Client: The target is a putative gamma-glutamylcyclotransferase from a Hydrogenedentes bacterium: MNHLVFAYGTLLISGVQEAVLGRAIPGRPDRLRGYRKTTLQDGTDSFPNLAPEADGRVDGRVIEVTQDELNRIDMYEGDLYARHRVTLESGTEAWVYYS

The starting binder is a nanobody, numbered sequentially along its chain: EVQLLESGGGLVQAGDSLRLSCAASGRTFNIFLVGWFRQAPGKEREFVAAIILPKDFPYYADSVKGRFTISRDNAKNTVYLQMNSLKPEDTAIYYCAAVDVDNISDSSDESDMDYWGQGTQVTVSS

A model of the two together, with the target as the first chain:
């Protein structure tokens, strides 16, 4: 079974995809409404994040991954993020990572 | 603004090692990626290595895997590139570059860096 993941942060970077997944996945452009991009602080370090915002929107890309690849993304995103189910502007249902 | 300053370049013999440093200053709290690029005379700038903060997740160009190591000083805003088993082909100006977490694009092109250093020369003689 394959899964769709909406990437808006480091998973957009092909080098990160190669290291995490073993391959680059260009994906398709899409948009998530009802959120805005924010910054999650952890000490002196910053991460891409999302926060609910009624008029907000976030541009990104949808990538199609296998179950094994999804598990690798879960490990890469770690304890700071959780996986959430969303419906994108295109009508596509996908996973998205934010805190 | 963020300023990046490279150091540690020089002239060495093939087989030698060098460690490059990239010191970041200014508003560095939004930096999530620091990378190294290099440009030899008459060639396009090419990706060498990058580290994803704060987990310090490294990745490398195929041409340097096993020879180069990127790392970070946890106490300071400094990223290192340890270059071992240097070859004449590694001769280039090495640039440090960084990406601000607020400027991540959907592009897979590593040339979309937000900040660049001035570069440091590495010359490997045979």

Consultant: All structures and binding effects here are computed predictions, not experimental measurements.

Client: Would Leu33 to Ser with Leu53 to Asp make the binder better?

Consultant: Probably not; it looks worse. The leucines lightly touch the target's Ile13 and Phe47, respectively, and the candidate has no reliable placement. Polar replacements may suit those hydrophobic neighbours poorly. The starting design remains the incumbent, our best so far.

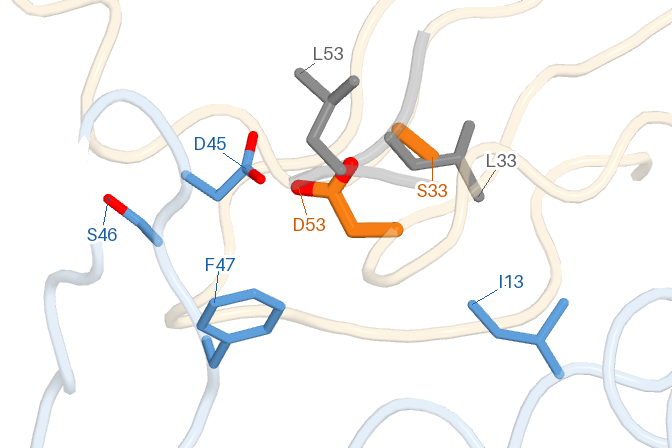
Binder Leu33 to Ser and Leu53 to Asp, with old side chains gray, new ones orange, and target Ile13, Asp45, Ser46 and Phe47 blue. The close-ups each come from a single predicted structure, whose polar contacts are dashed; a bond that most other predictions lack is treated as absent in the text.

Client: I'm thinking about Asn30 to Phe for the binder. Worth it?

Consultant: Probably, yes; a gain in binding is predicted. This CDR1 position trades a hydrogen bond to target Ser46 for light contact with Gln41 and Ser46. Binder Phe29 now packs against target Gln41 and Thr44, and binder Lys55 against target Tyr76, which may outweigh CDR3 contacts lost at target Leu12 and Ser14. This becomes the incumbent.

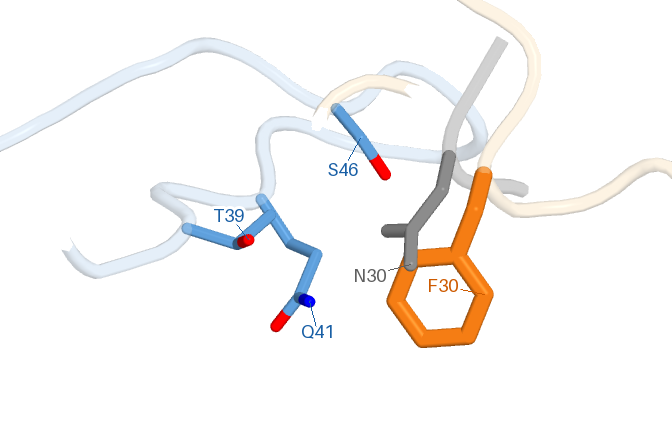
Binder Asn30 to Phe beside target Thr39, Gln41 and Ser46.

Client: What consequence does Pro54 to Ala with Tyr59 to Asn have for binding?

Consultant: Predicted binding becomes much weaker. In the incumbent's CDR2, Pro54 rests on target Asp45 and Phe47, while Tyr59 covers target Ile13, Gly15 and Val16. The candidate has no dependable pose. Losing proline's rigidity or tyrosine's broad ring could be responsible.

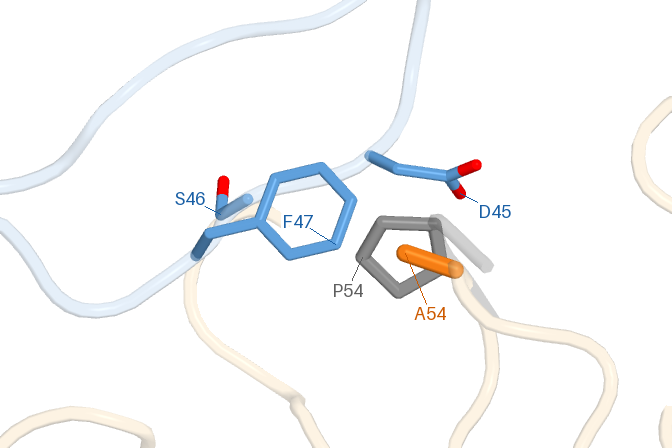
Binder Pro54 to Ala near target Asp45, Ser46 and Phe47.

Client: Assess whether Val101 to His with Asp106 to Val damages binding.

Consultant: It does; modelled binding suffers. In CDR3, His101 keeps valine's packing on target Thr39, Phe47 and Pro48 and hydrogen-bonds to Ser46. Position 106 moves from target Leu12 to Asp59 and Gly60, with a backbone hydrogen bond to Arg61. However, binder Lys55, Tyr59 and Ile104 lose packing on target Tyr76, Val16 and Pro48, respectively, perhaps costing more than the new bonds provide.

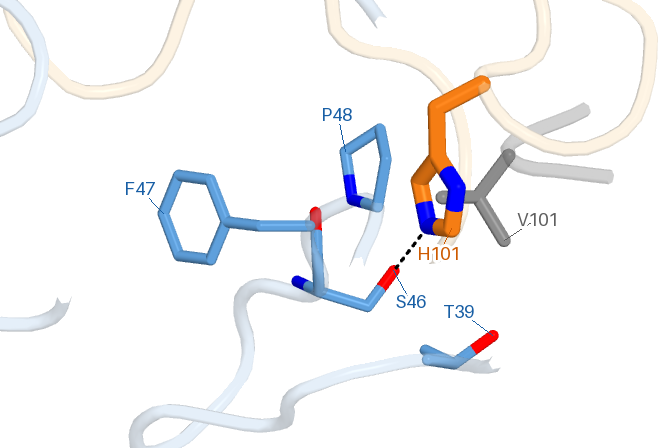
Binder Val101 to His among target Thr39, Ser46, Phe47 and Pro48.

Client: Does Ser107 to Asp with Asp109 to Asn reduce the binder's affinity?

Consultant: Yes, predicted affinity drops sharply, and no convincing pose emerges. In the incumbent's CDR3, Ser107 has no lasting target contact and Asp109 only grazes target Ile13, so the contacts don't explain the loss.

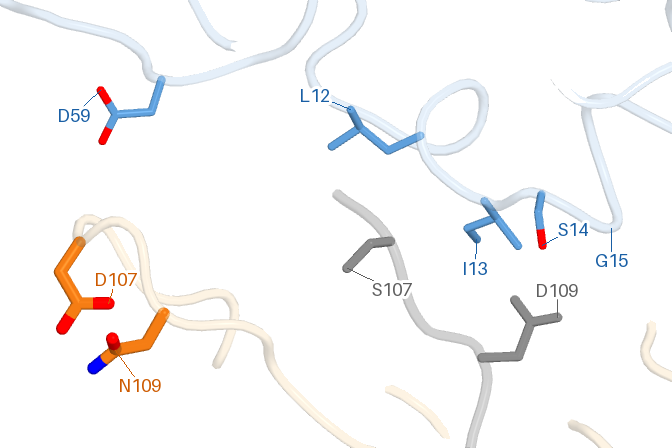
Binder Ser107 to Asp and Asp109 to Asn, overlaid on the incumbent's pose near target Leu12, Ile13 and Ser14.

Client: Would Asp106 to Glu make the binder better?

Consultant: Probably not; it looks about the same. The longer acid keeps contact with target Leu12 and reaches Arg61, while contacts elsewhere with target Asp45, Ser46 and Glu77 drop away. These shifts may cancel out. The incumbent keeps Asp106.

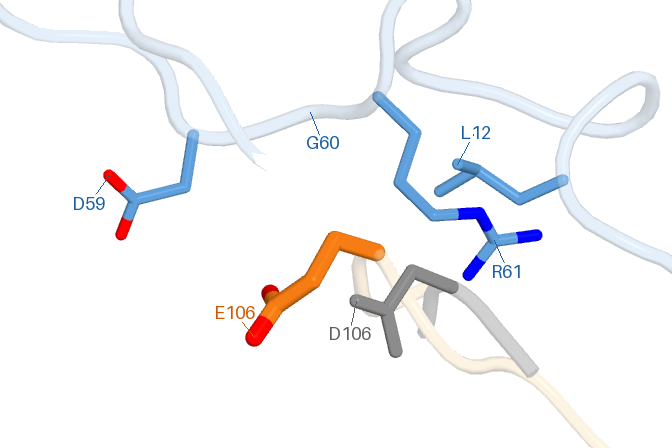
Binder Asp106 to Glu beside target Leu12 and Arg61.

Client: I'm considering Tyr59 to Met with Ser105 to Leu. Worth it?

Consultant: Probably not; binding is predicted to fall steeply, with no trustworthy placement. Flexible methionine may be a poor substitute for a flat ring over target Ile13, Gly15 and Val16. Binder Ser105 has no steady partner, but a bulky leucine there could also contribute.

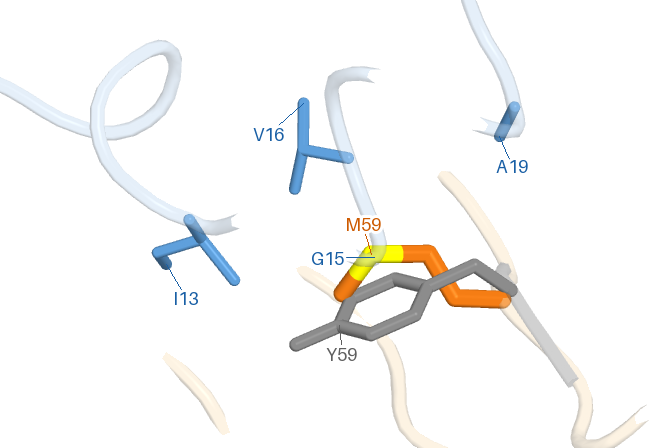
Binder Tyr59 to Met, overlaid on the incumbent's pose near target Ile13, Gly15, Val16 and Ala19.

Client: What does Val101 to His with Ile104 to Ser do to binding?

Consultant: It is expected to become far weaker. Binder Val101 lies against target Thr39, Ser46, Phe47 and Pro48, and binder Ile104 against target Gly9 and Pro48. The candidate cannot be placed reliably, plausibly because both hydrophobic side chains around that proline become polar.

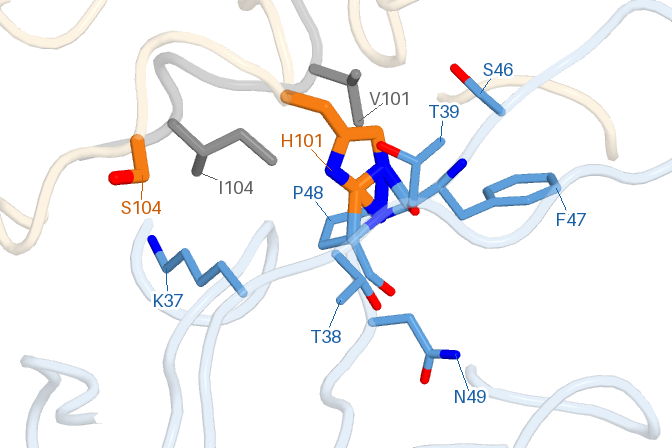
Binder Val101 to His and Ile104 to Ser near target Thr39, Phe47 and Pro48.

Client: Assess whether Val101 to Lys with Ile104 to Ser damages binding.

Consultant: It does; predicted binding suffers badly, again without a credible pose. Lysine brings a charge where valine meets target Phe47 and Pro48, and burying charge is usually costly. Both this candidate and the previous one carry Ser104, though, so lysine cannot be singled out.

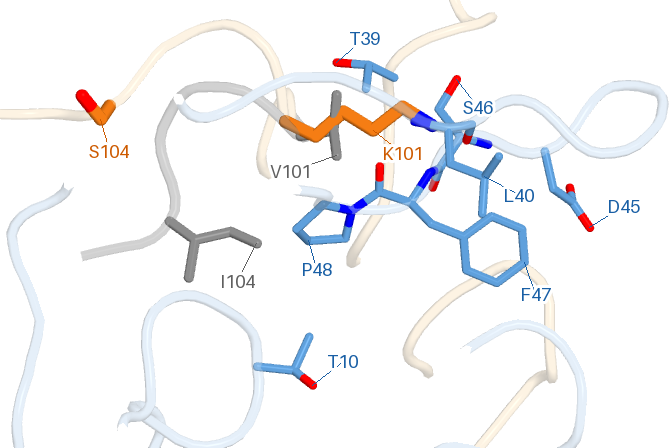
Binder Val101 to Lys and Ile104 to Ser, overlaid on the incumbent's pose near target Thr10, Thr39, Phe47 and Pro48.

Client: Does Phe30 to Arg with Leu33 to Ile reduce affinity?

Consultant: No, predicted affinity rises greatly. Arg30 has no persistent target contact, whereas phenylalanine brushes target Gln41 and Ser46. Ile33 lightly touches target Thr10 as well as Ile13. Elsewhere, binder Pro54 gains target Asp42 and Leu80, binder Lys55 shifts its packing from target Tyr76 to Leu80, and binder Phe29 leaves target Gln41 and Thr44. The CDR1 pair may help CDR2 settle, though neither substitution is isolated. Both enter the incumbent.

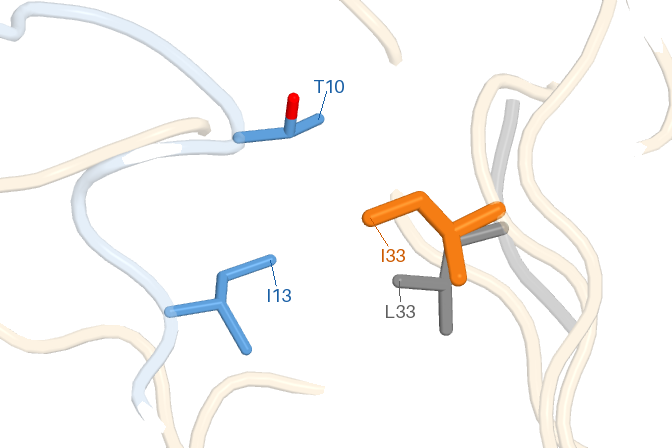
Binder Leu33 to Ile beside target Thr10 and Ile13.

Client: Would Ser105 to Thr make the binder better?

Consultant: Probably not; it looks unchanged. Either side chain merely skims target Leu12, so the extra methyl seems to add little. A salt bridge from binder Lys76 to target Asp45 disappears without evident cost. The incumbent stays.

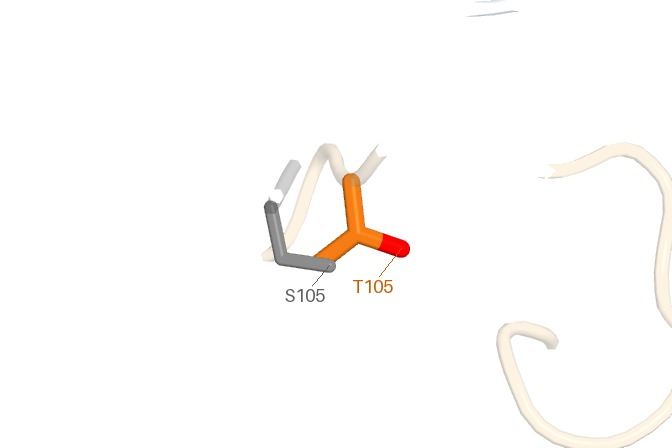
Binder Ser105 to Thr, with no target residue close enough to draw.

Client: I'm thinking about Pro54 to Ser. Worth it?

Consultant: Not for binding; little change is expected. Serine keeps target Phe47 but gives up Asp42, Asp45 and Leu80. Its neighbours may compensate: binder Ile52 and Lys55 gain packing on target Tyr76, and Lys55 leaves target Leu80 and hydrogen-bonds to the backbone of target Glu77. Proline stays, but seems replaceable.

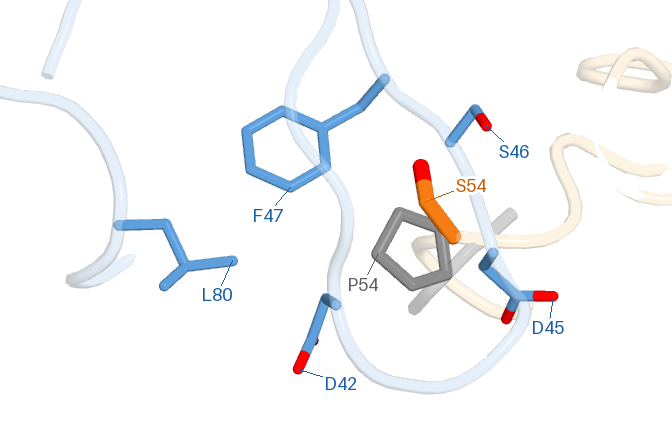
Binder Pro54 to Ser near target Asp42, Asp45, Phe47 and Leu80.

Client: What consequence does Phe29 to Ser with Ser108 to Ile have?

Consultant: Computed binding becomes much weaker. Position 29 keeps its backbone hydrogen bond to target Ser46. Ile108 presses against target Ile13, where serine only brushes Ile13 and Ser14, and binder Tyr59 loses target Ile13 and Val16. The larger side chain may be displacing that tyrosine.

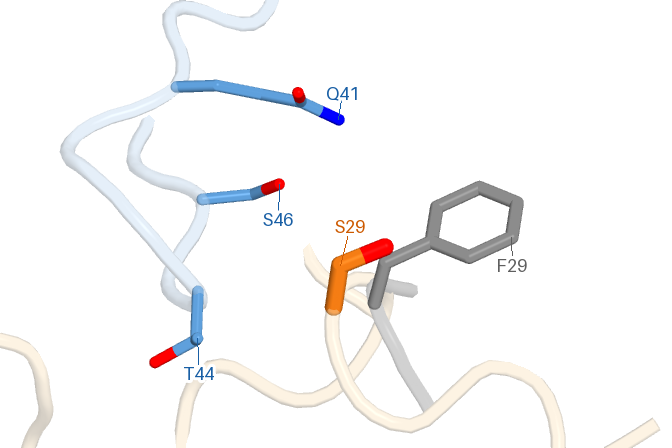
Binder Phe29 to Ser near target Gln41, Thr44 and Ser46.

Client: Assess whether Phe29 to Ser alone damages binding.

Consultant: It doesn't; predicted binding is stable. The hydrogen bond to target Ser46 persists, since it uses the backbone and needs no ring. That points to Ile108 as the likely problem in the previous candidate. The incumbent is unchanged.

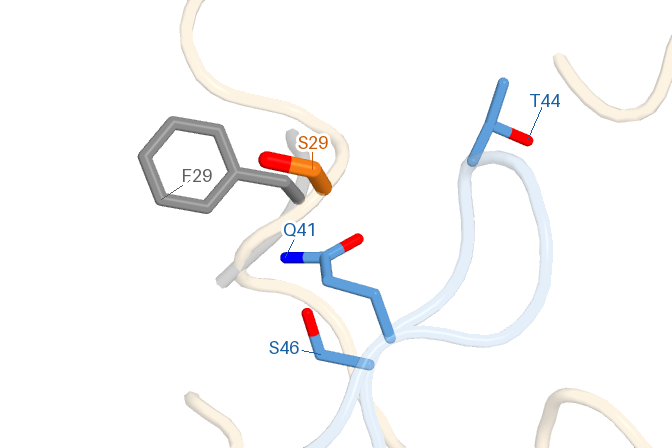
Binder Phe29 to Ser beside target Gln41, Thr44 and Ser46.

Client: Does Pro54 to Ser with Asp106 to Glu reduce affinity?

Consultant: No, modelled affinity seems steady. Ser54 again keeps only target Phe47. Glu106 turns light contact with target Leu12 and Arg61 into packing, plus a salt bridge to the arginine. Binder Lys55 trades target Leu80 for Tyr76 and a salt bridge to Glu77, while binder Lys76 loses its bridge to target Asp45. Charge pairs must compete with water, which may limit their value. Neither substitution is kept.

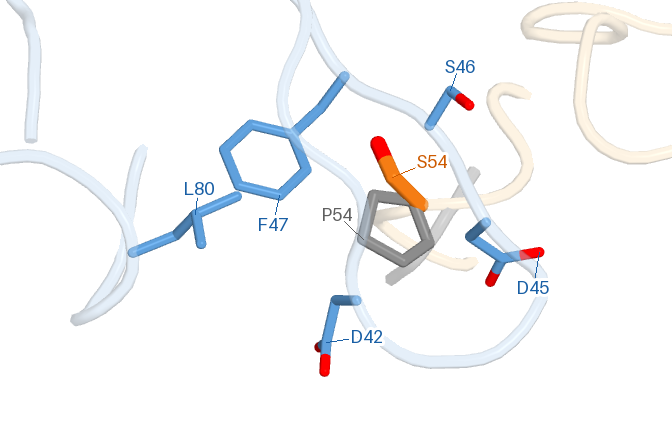
Binder Pro54 to Ser among target Asp42, Asp45, Phe47 and Leu80.

Client: Would Asp100 to Lys with Ser105 to Thr make the binder better?

Consultant: Probably not; it looks worse. Position 100 has no stable target contact either way, and position 105 moves from grazing target Leu12 to packing against Lys37. Binder Asp102 loses its hydrogen bond to target Thr39. Since Thr105 alone looks neutral, the charge reversal may be unsettling CDR3.

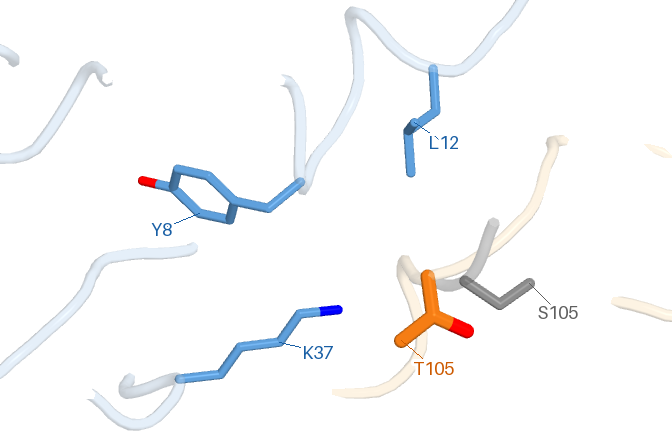
Binder Ser105 to Thr near target Tyr8, Leu12 and Lys37.

Client: How about Tyr59 to Asp with Ser107 to Gly? Worth it?

Consultant: Probably not; a large fall in binding is predicted, and the pose is unresolved. Aspartate offers a short, charged side chain to the nonpolar target Ile13, Gly15 and Val16, a likely mismatch. Binder Ser107 makes no consistent contact, but glycine might loosen its loop.

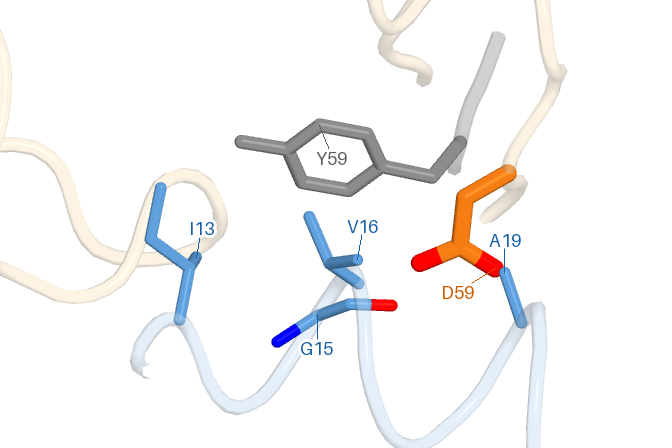
Binder Tyr59 to Asp near target Ile13, Gly15, Val16 and Ala19.

Client: What does Phe29 to Ser with Phe32 to Gly do to binding?

Consultant: Predicted binding becomes stronger. Ser29 retains the backbone bond to target Ser46. Gly32 gives up the ring's packing on target Thr10, Phe47 and Pro48 and just brushes Ser46. Meanwhile, binder Ile52 gains target Val16, binder Ile104 gains target Thr10, and binder Lys55 moves from target Leu80 to Tyr76. Ser29 alone looks neutral, so Gly32 probably drives the gain, perhaps by making room for the other loops. This becomes the incumbent.

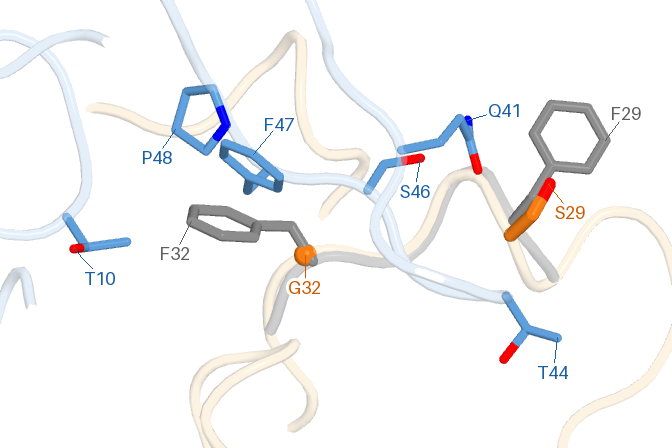
Binder Phe29 to Ser and Phe32 to Gly near target Thr10, Ser46, Phe47 and Pro48.

Client: Which design is best overall?

Consultant: This incumbent, carrying Phe29 to Ser, Asn30 to Arg, Phe32 to Gly and Leu33 to Ile, all in CDR1. It is predicted to bind far better than the start, with a confidently modelled interface: EVQLLESGGGLVQAGDSLRLSCAASGRTSRIGIVGWFRQAPGKEREFVAAIILPKDFPYYADSVKGRFTISRDNAKNTVYLQMNSLKPEDTAIYYCAAVDVDNISDSSDESDMDYWGQGTQVTVSS

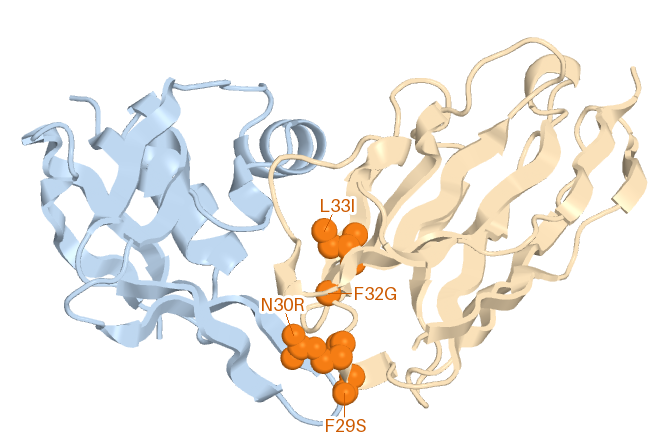
The final complex, with the target pale blue, the binder pale orange and side chains differing from the start as orange spheres.

Client: What does this target want from a binder?

Consultant: The predictions favor hydrophobic packing from CDR2 and CDR3. Binder Ile52 and the aromatic Phe57 and Tyr59 cover the target's surface around Ile13, Val16 and Ala19. The branched binder residues Val101 and Ile104 flank target Pro48, while binder position 54 meets target Phe47 as either proline or serine.

Polar contacts complete the interface. Binder Lys55 pairs with target Glu77, and framework Arg72 and Lys76 with target Asp45, while binder Asp102 and the Ser29 backbone hydrogen-bond to target Thr39 and Ser46, respectively. Either acid suits binder position 106.

In CDR1, the predictions favor glycine at 32 alongside Ser29, and Arg30 together with Ile33, apparently for how they let other residues fit. They disfavor candidates that replace Tyr59, make Val101 and Ile104 or Leu33 and Leu53 polar, add bulk at 108, reverse the charge at 100, or alter 107 and 109 together. Those warnings all come from paired substitutions, so the blame on any single position is less certain.